# Designing a minibinder against a DUF4268 domain protein

Target, a DUF4268 domain-containing protein from Bacteroidota: MNFRSYLKEFENAAGRLDRNLLAQKEMETETGVWLESVVLRMHKKHWANKPLTQPQGDAAIFFSVWLNDKGVQGNKLFYNLHALKLRQLKAYTLTSREFAAAFREQFKSETDHWPNVSTNFGPLTLMEGWMLFDPADIAESVYKLANQFLEIDSLIDGLLKKYKKTSSIL

Starting binder, 80 residues: DPTVSEIKYWLTILENRDADDLEDSIEAFKKRLGDKVKELDIEVKRRGLYNYVYVRTITKDGKEVRSKFKVDISPLLGLN

The two are predicted to dock like this:
């Protein structure tokens, strides 16, 4: 695939997102090419132990939209939500199994809005799916998925709040 | 059929599990790739406070991808 061309479409899509809304949510976005895929990633600063000093590998919770050669051949954009190393989120008392189960229970009401979604990929992938995209406007499809995630980011924060540590709570 | 890059991605995800998720994460990795690759071998050896995990995958077209990593299990033993 032509990575430079598709990366520009992903950058265009990220650029269409409401900057005031992202700032209000403390949502960060990143585009790039990793492992032969063009990727848009989204995460909040408090979903990572060290969000400002590293690549996405240190983020514990992040959403991705991605495209590879198979996706180009089939006109499919892929997306997923990962939850990695949750025990390392020091502000919380979490197990990955417990968090994944709680997320999926609440996510059941959202599944009709997420094209071709599955929650059957173990505790590290909270949900994953795909959508058909219009080859004439990939940026619109990427933008729609990113915006749809912005409608449910509070689901993650609501769950995190249930597990938050403070010196005075316990 | 999964490519080398796709297998490397899912290995990266697997390498970033919590200690108490290792068995479930391995099972999910096997379900994702199992019958879509030519060979998939995973071995777990416990040595002291670590589980050492060795993964070997061969794609349908014969390309090999390996990973080895260790999992600190002291949190499961109450040592943290």
């Amino acid at each position: 695939m032509n990575f430079r061309s598709y990366l520009k479409e992903f950058e265009n899509a990220a650029g269409r997102l409401d900057r005031n809304l992202l700032a209000q949510k403390e949502m960060e976005t990143e585009t790039g090419v990793w492992l032969e895929s063009v990727v848009l990633r989204m995460h909040k600063k408090h979903w990572a132990n060290k969000p400002l000093t590293q690549p996405q590998g240190d983020a514990a919770i992040f959403f991705s939209v991605w495209l590879n050669d198979k996706g180009v051949q089939g006109n499919k954009l892929f997306y997923n939500l990962h939850a990695l190393k949750l025990r390392q989120l020091k502000a919380y008392t979490l197990t990955s199994r417990e968090f994944a189960a709680a997320f999926r229970e609440q996510f059941k009401s959202e599944t009709d809005h997420w094209p071709n979604v599955s929650t059957n990929f173990g505790p590290l992938t909270l949900m994953e799916g795909w959508m058909l995209f219009d080859p004439a406007d990939i940026a619109e499809s990427v933008y729609k998925l990113a915006n749809q995630f912005l409608e449910i980011d509070s689901l993650i924060d609501g769950l995190l709040k249930k597990y938050k540590k403070t010196s005075s709570i316990l | 059929d999964p490519t080398v890059s796709e297998i490397k991605y899912w290995l990266t995800i697997l390498e970033n599990r919590d200690a108490d998720d290792l068995e479930d994460s391995i099972e999910a990795f096997k379900k994702r790739l199992g019958d879509k690759v030519k060979e998939l071998d995973i071995e777990v050896k416990r040595r002291g406070l670590y589980n050492y995990v060795y993964v070997r995958t061969i794609t349908k077209d014969g390309k090999e991808v390996r990973s080895k990593f260790k999992v600190d299990i002291s949190p499961l033993l109450g040592l943290n």

The target site combined hydrophobic and aromatic side chains (Leu35, His82, Leu84, Phe121, Pro123, Leu124) with basic ones (Lys70, Lys85, Arg87, Arg97) and acidic ones (Glu36, Glu128). The binder approached it with its first two helices and the loop joining them.

All structures and outcomes here were computed, and no affinity was measured. Each design was compared with the parent sequence, meaning the best one up to that point.

## Ser5Lys, Asn16Tyr and Ser25Leu

With Ser5Lys, Asn16Tyr and Ser25Leu together, predicted affinity decreased sharply. In the parent, helix 1 residue Ser5 hydrogen-bonded to target Glu36, while Asn16 lay against Leu84 and hydrogen-bonded to Lys85. Ser25, in helix 2, touched target Leu124. Three larger side chains may have crowded the interface, but the complex could not be modelled reliably and no single mutation could be blamed.

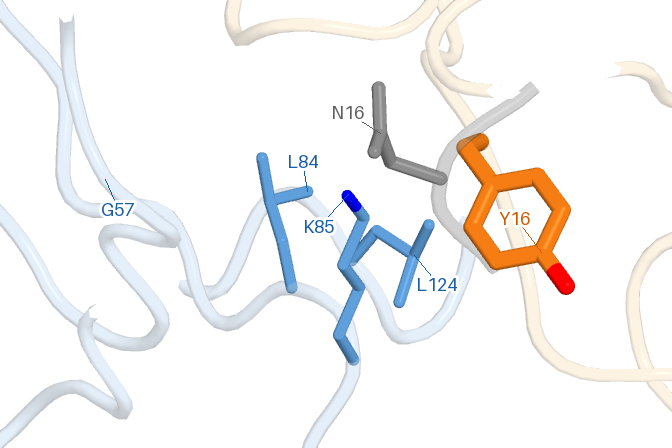
Asn16Tyr near target Leu84, Lys85 and Leu124, with the old side chain in gray, the new one in orange and target residues in blue. Throughout, dashed lines are the polar contacts of just the one model drawn; the text follows the consensus of the predictions, so the two can differ.

## Asp18Tyr

Asp18Tyr was predicted to be severely damaging. From the binder's connecting loop, Asp18 had hydrogen-bonded to target Ser96 and the backbone of Leu86 and Arg87. A compact carboxylate is well suited to accepting bonds from backbone NH groups, which a bulky, neutral tyrosine probably could not reproduce.

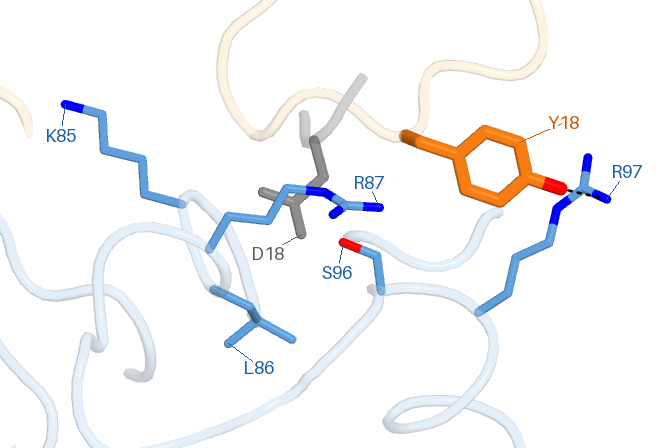
Asp18Tyr beside target Lys85, Leu86, Arg87 and Ser96.

## Glu6Arg, Asp18Phe and Arg32Phe

Predicted affinity was much lower for Glu6Arg, Asp18Phe and Arg32Phe combined. Binder Glu6 (helix 1) had formed a salt bridge with target Lys70, and binder Arg32 (helix 2) one with Glu128. The mutations reversed the first charge, removed the second and left side chain 18 unable to hydrogen-bond. Any of these could have contributed.

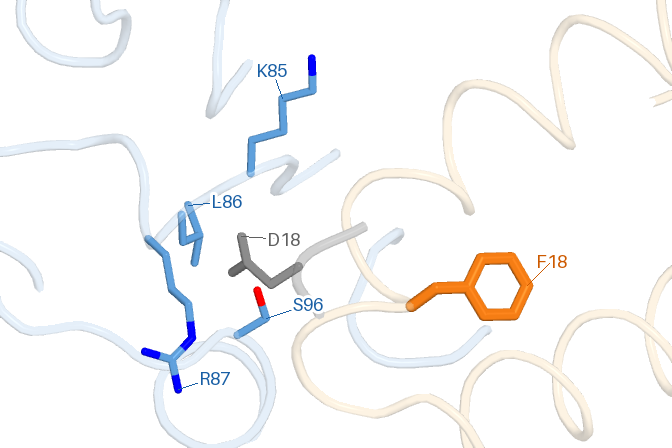
Asp18Phe laid onto the parent's pose, near target Leu86, Arg87 and Ser96.

## Asp21Tyr

Asp21Tyr caused a large decrease in predicted affinity. Binder Asp21, in helix 2, had rested against target Ser96 and Pro123. The variant had no dependable binding geometry, but the ring may have been too large, or the negative charge may have been useful near target Arg97.

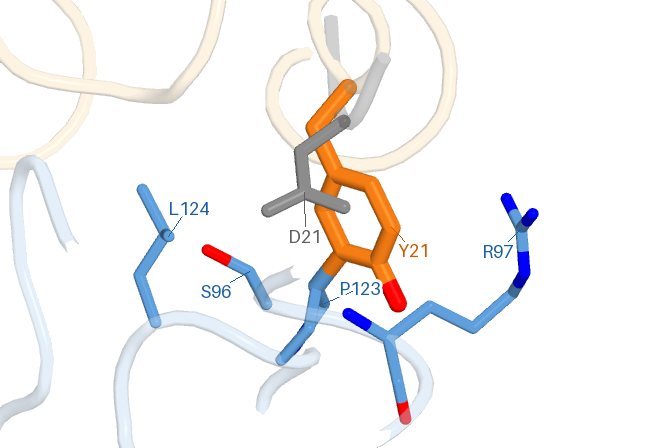
Asp21Tyr with target Ser96, Arg97, Pro123 and Leu124.

## Asp18His

For Asp18His, predicted affinity was far below the parent's. Histidine can hydrogen-bond, but it lacks the charge and shape of the carboxylate that had met the target's Leu86 and Arg87 backbone. Polarity alone was apparently insufficient.

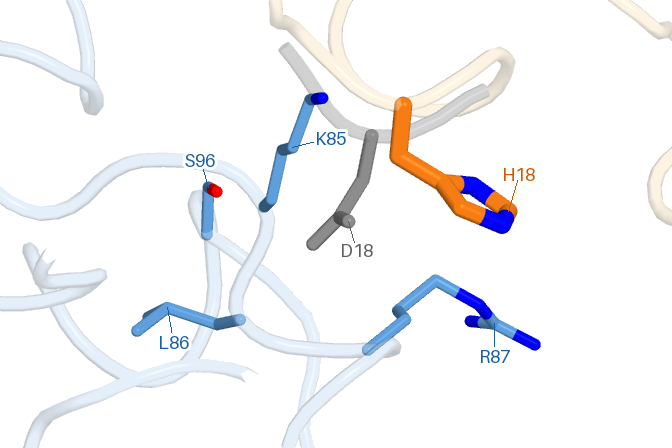
Asp18His alongside target Leu86, Arg87 and Ser96.

## Asp18Pro

Asp18Pro was predicted to be highly damaging. Proline is compact, but its side chain offers no acceptor for the target's backbone, and it may also have distorted the binder's loop. Avoiding bulk did not seem to be enough either.

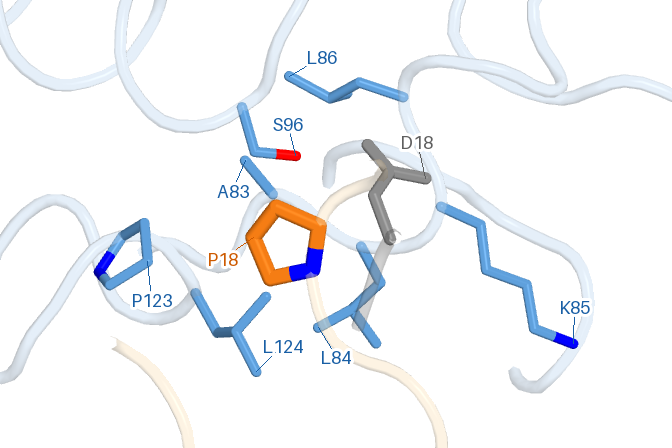
Asp18Pro superimposed on the parent's pose, near target Lys85, Leu86 and Ser96.

## Lys8Asn

With Lys8Asn, predicted affinity decreased, though less steeply than in the preceding designs. Binder Lys8, in helix 1, had leaned on target Leu35, presumably through its methylene groups. Asparagine is shorter and less favorable in helices, either of which might explain why the binder could no longer be placed with confidence.

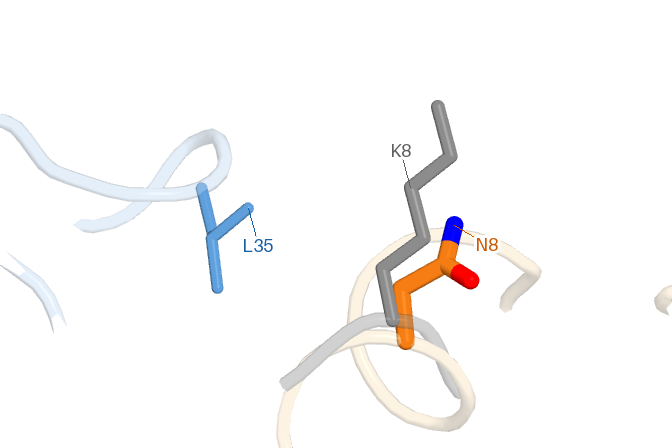
Lys8Asn next to target Leu35.

## Arg32Asp

Arg32Asp lowered predicted affinity greatly. Binder Arg32 had both lain against target Phe121 and paired with Glu128. Aspartate probably lacked the reach for the ring and brought a repelling charge toward the glutamate.

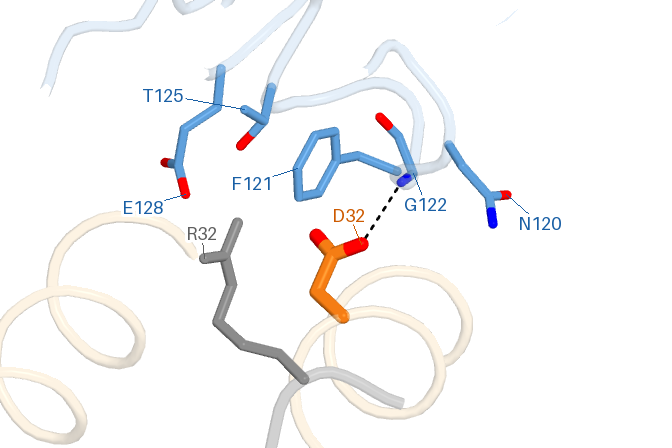
Arg32Asp near target Phe121 and Glu128.

## Glu6Asp, Asn16Asp and Ser25Tyr

The combination of Glu6Asp, Asn16Asp and Ser25Tyr was predicted to be very damaging. Binder Glu6 had reached target Asn68 and Lys70, which a shorter acid might not do. Asp16 lacked asparagine's side-chain hydrogen-bond donor, and Tyr25 added bulk where serine had met target Leu124. Without a reliable model, these effects could not be separated.

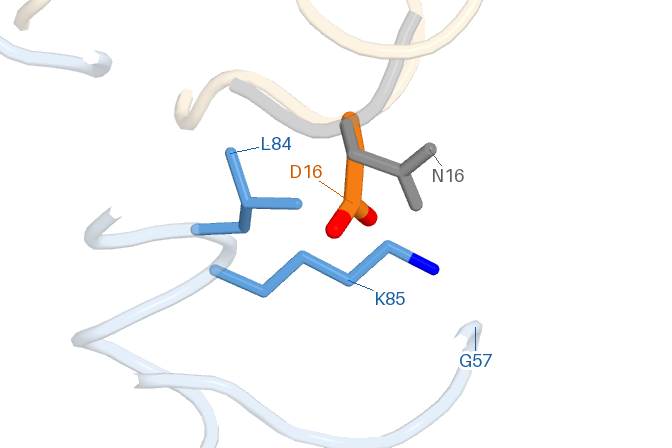
Asn16Asp placed on the parent's pose, with target Gly57, Leu84 and Lys85.

## Val4Pro, Lys8Arg and Thr12Ile

With Val4Pro, Lys8Arg and Thr12Ile, all in helix 1, predicted affinity increased greatly. Binder Thr12 had made no consistent target contact, whereas Ile12 packed against target Pro55, a natural partner for a nonpolar side chain. Arg8 preserved the contact with Leu35. Neither valine nor proline at position 4 steadily touched the target, although proline can suit the start of a helix.

Elsewhere, binder Asn16 and Lys31 gained hydrogen bonds to the backbone of target Gln56 and Asn120, respectively, and Asp18 reached Thr95. The new packing at position 12 was a plausible contributor, but no mutation was tested alone. All three were carried forward into the new parent sequence.

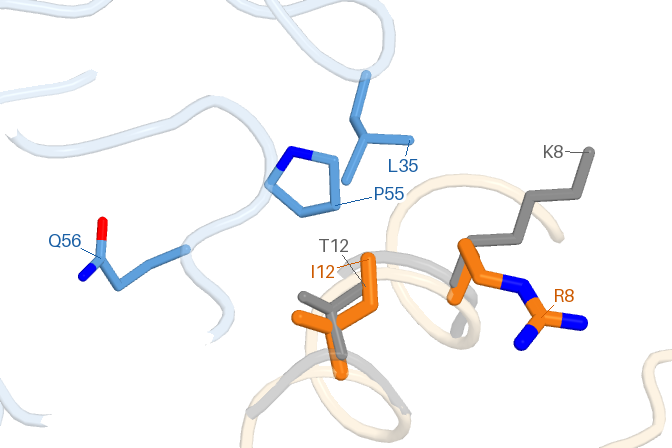
Thr12Ile and Lys8Arg with target Leu35, Pro55 and Gln56.

## Glu15Ala, Asp24Ser and Lys31Arg

Predicted affinity was much lower with Glu15Ala, Asp24Ser and Lys31Arg. Binder Glu15 had only grazed target Lys85. In helix 2, Asp24 had formed a salt bridge with target Arg97, and Lys31 had contacted Phe121 and the Asn120 backbone. Serine cannot form a salt bridge, making Asp24Ser a reasonable suspect, though arginine might also have fitted poorly at position 31.

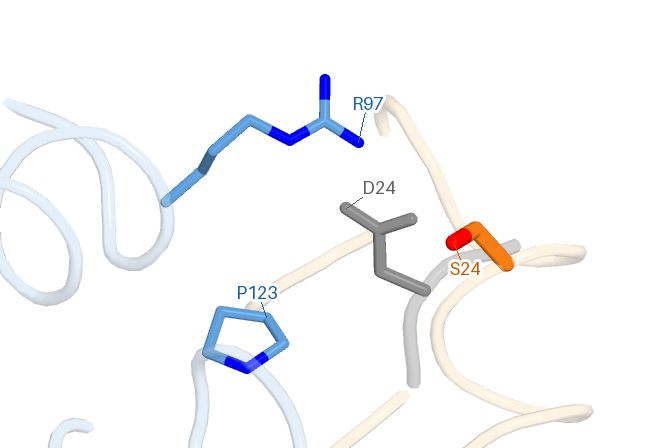
Asp24Ser overlaid on the parent's pose, beside target Arg97 and Pro123.

## Ile12Thr, Glu15Gln and Asp21Trp

Together, Ile12Thr, Glu15Gln and Asp21Trp decreased predicted affinity steeply. The first undid the substitution that had reached target Pro55, and the second neutralized a peripheral charge. In this parent, binder Asp21 engaged target Arg97 through a salt bridge and a hydrogen bond to its backbone. Tryptophan, like tyrosine earlier, replaced a small acid with a large ring, but its share of the loss was unknown.

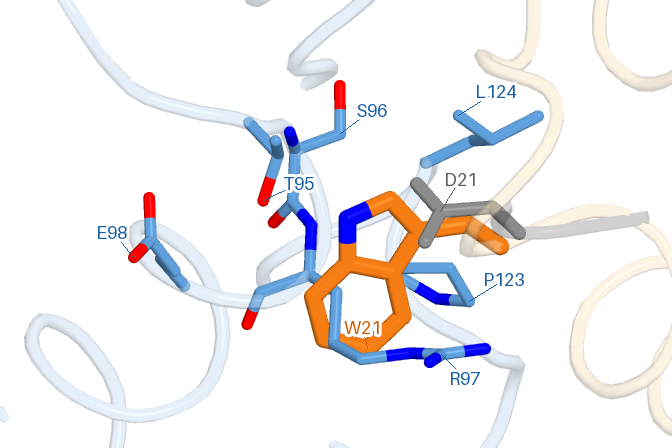
Asp21Trp laid onto the parent's pose, among target Ser96, Arg97, Pro123 and Leu124.

## Ile13Leu, Asn16Glu and Asp20Glu

Ile13Leu, Asn16Glu and Asp20Glu were jointly predicted to be strongly damaging. In helix 1, Leu13 kept isoleucine's contacts with target His82 and Leu84 but lost Leu124. Glu16 gained a salt bridge with target Lys85, while losing the hydrogen bonds to the backbone of Gln56 and Lys85. Glu20, in helix 2, retained the salt bridge with Arg87 and also touched Thr95.

Binder Arg32 gained a hydrogen bond to target Thr125, but Ile12 lost Pro55 and Asp18 lost Thr95. The new polar interactions apparently did not offset the altered fit of helix 1.

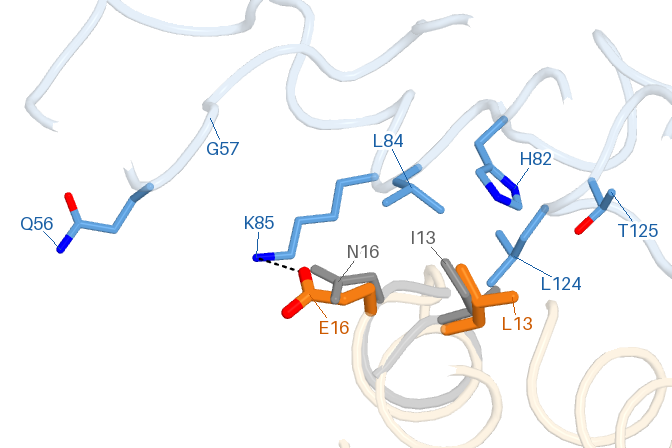
Asn16Glu and Ile13Leu with target Gln56, His82, Leu84, Lys85 and Leu124.

## Asp18Val

For Asp18Val, predicted affinity was far lower. In this parent, binder Asp18 hydrogen-bonded to the backbone of target Leu86, Arg87 and Ser96. Valine is similar in size but nonpolar, again suggesting that the carboxylate mattered.

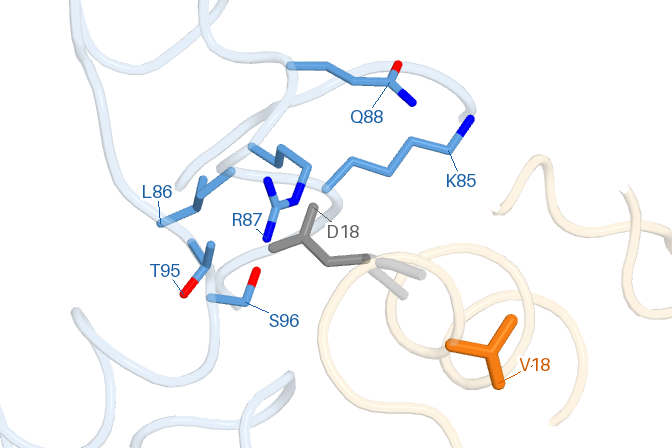
Asp18Val set on the parent's pose, near target Leu86, Arg87 and Ser96.

## Arg17Thr

Arg17Thr was predicted to be advantageous. In the binder's loop, Arg17 had packed against target Leu124, whereas threonine only brushed Leu124 and Lys85. Neighboring Asp18 gained a hydrogen bond to target Gln88 but lost its contacts with Thr95 and the Ser96 backbone. Asp20 now touched Thr95, and Asp21 shifted its packing from Arg97 to Ser96.

These exchanges did not clearly explain the gain. Removing a positive charge near a basic part of the target may have helped. The mutation was kept.

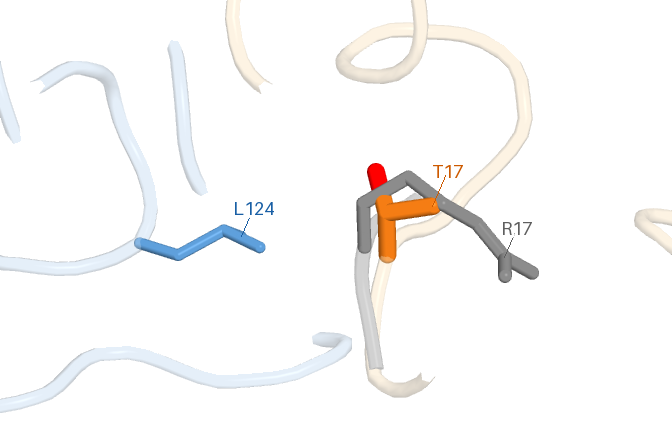
Arg17Thr beside target Leu124.

## The resulting binder

The best design overall carried Val4Pro, Lys8Arg, Thr12Ile and Arg17Thr. Its interface was modelled with confidence, and its predicted affinity was far higher than that of the starting binder.

Final sequence: DPTPSEIRYWLIILENTDADDLEDSIEAFKKRLGDKVKELDIEVKRRGLYNYVYVRTITKDGKEVRSKFKVDISPLLGLN

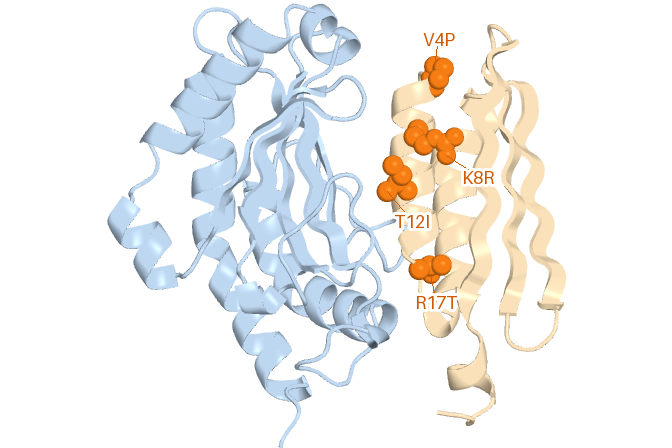
The final complex, with the target in pale blue, the binder in pale orange and side chains that differ from the start as orange spheres.

## What the predictions favored

The clearest preference was for aspartate at binder position 18, facing the target's Leu86 and Arg87 backbone. Tyrosine, histidine, proline and valine were each predicted to be damaging there. The best model also set Asp20, Asp21 and Asp24 against target Arg87 and Arg97. The predictions favored keeping this region acidic, with threonine rather than arginine at 17 and no large ring at 21.

Along helix 1, they favored a long side chain at 8 against target Leu35. The best design also had Ile12 on Pro55, Ile13 against His82, Leu84 and Leu124, and Asn16 bonded to the target's backbone, although these were only varied in combinations. Binder Tyr9 and Trp10 packed on His82 and were never mutated.

Binder Arg32 paired with target Glu128, and reversing its charge was strongly disfavored. On weaker evidence, the predictions also favored keeping Glu6 opposite Lys70 and small residues at 5 and 25, and avoiding the exchange of backbone hydrogen bonds for an extra salt bridge.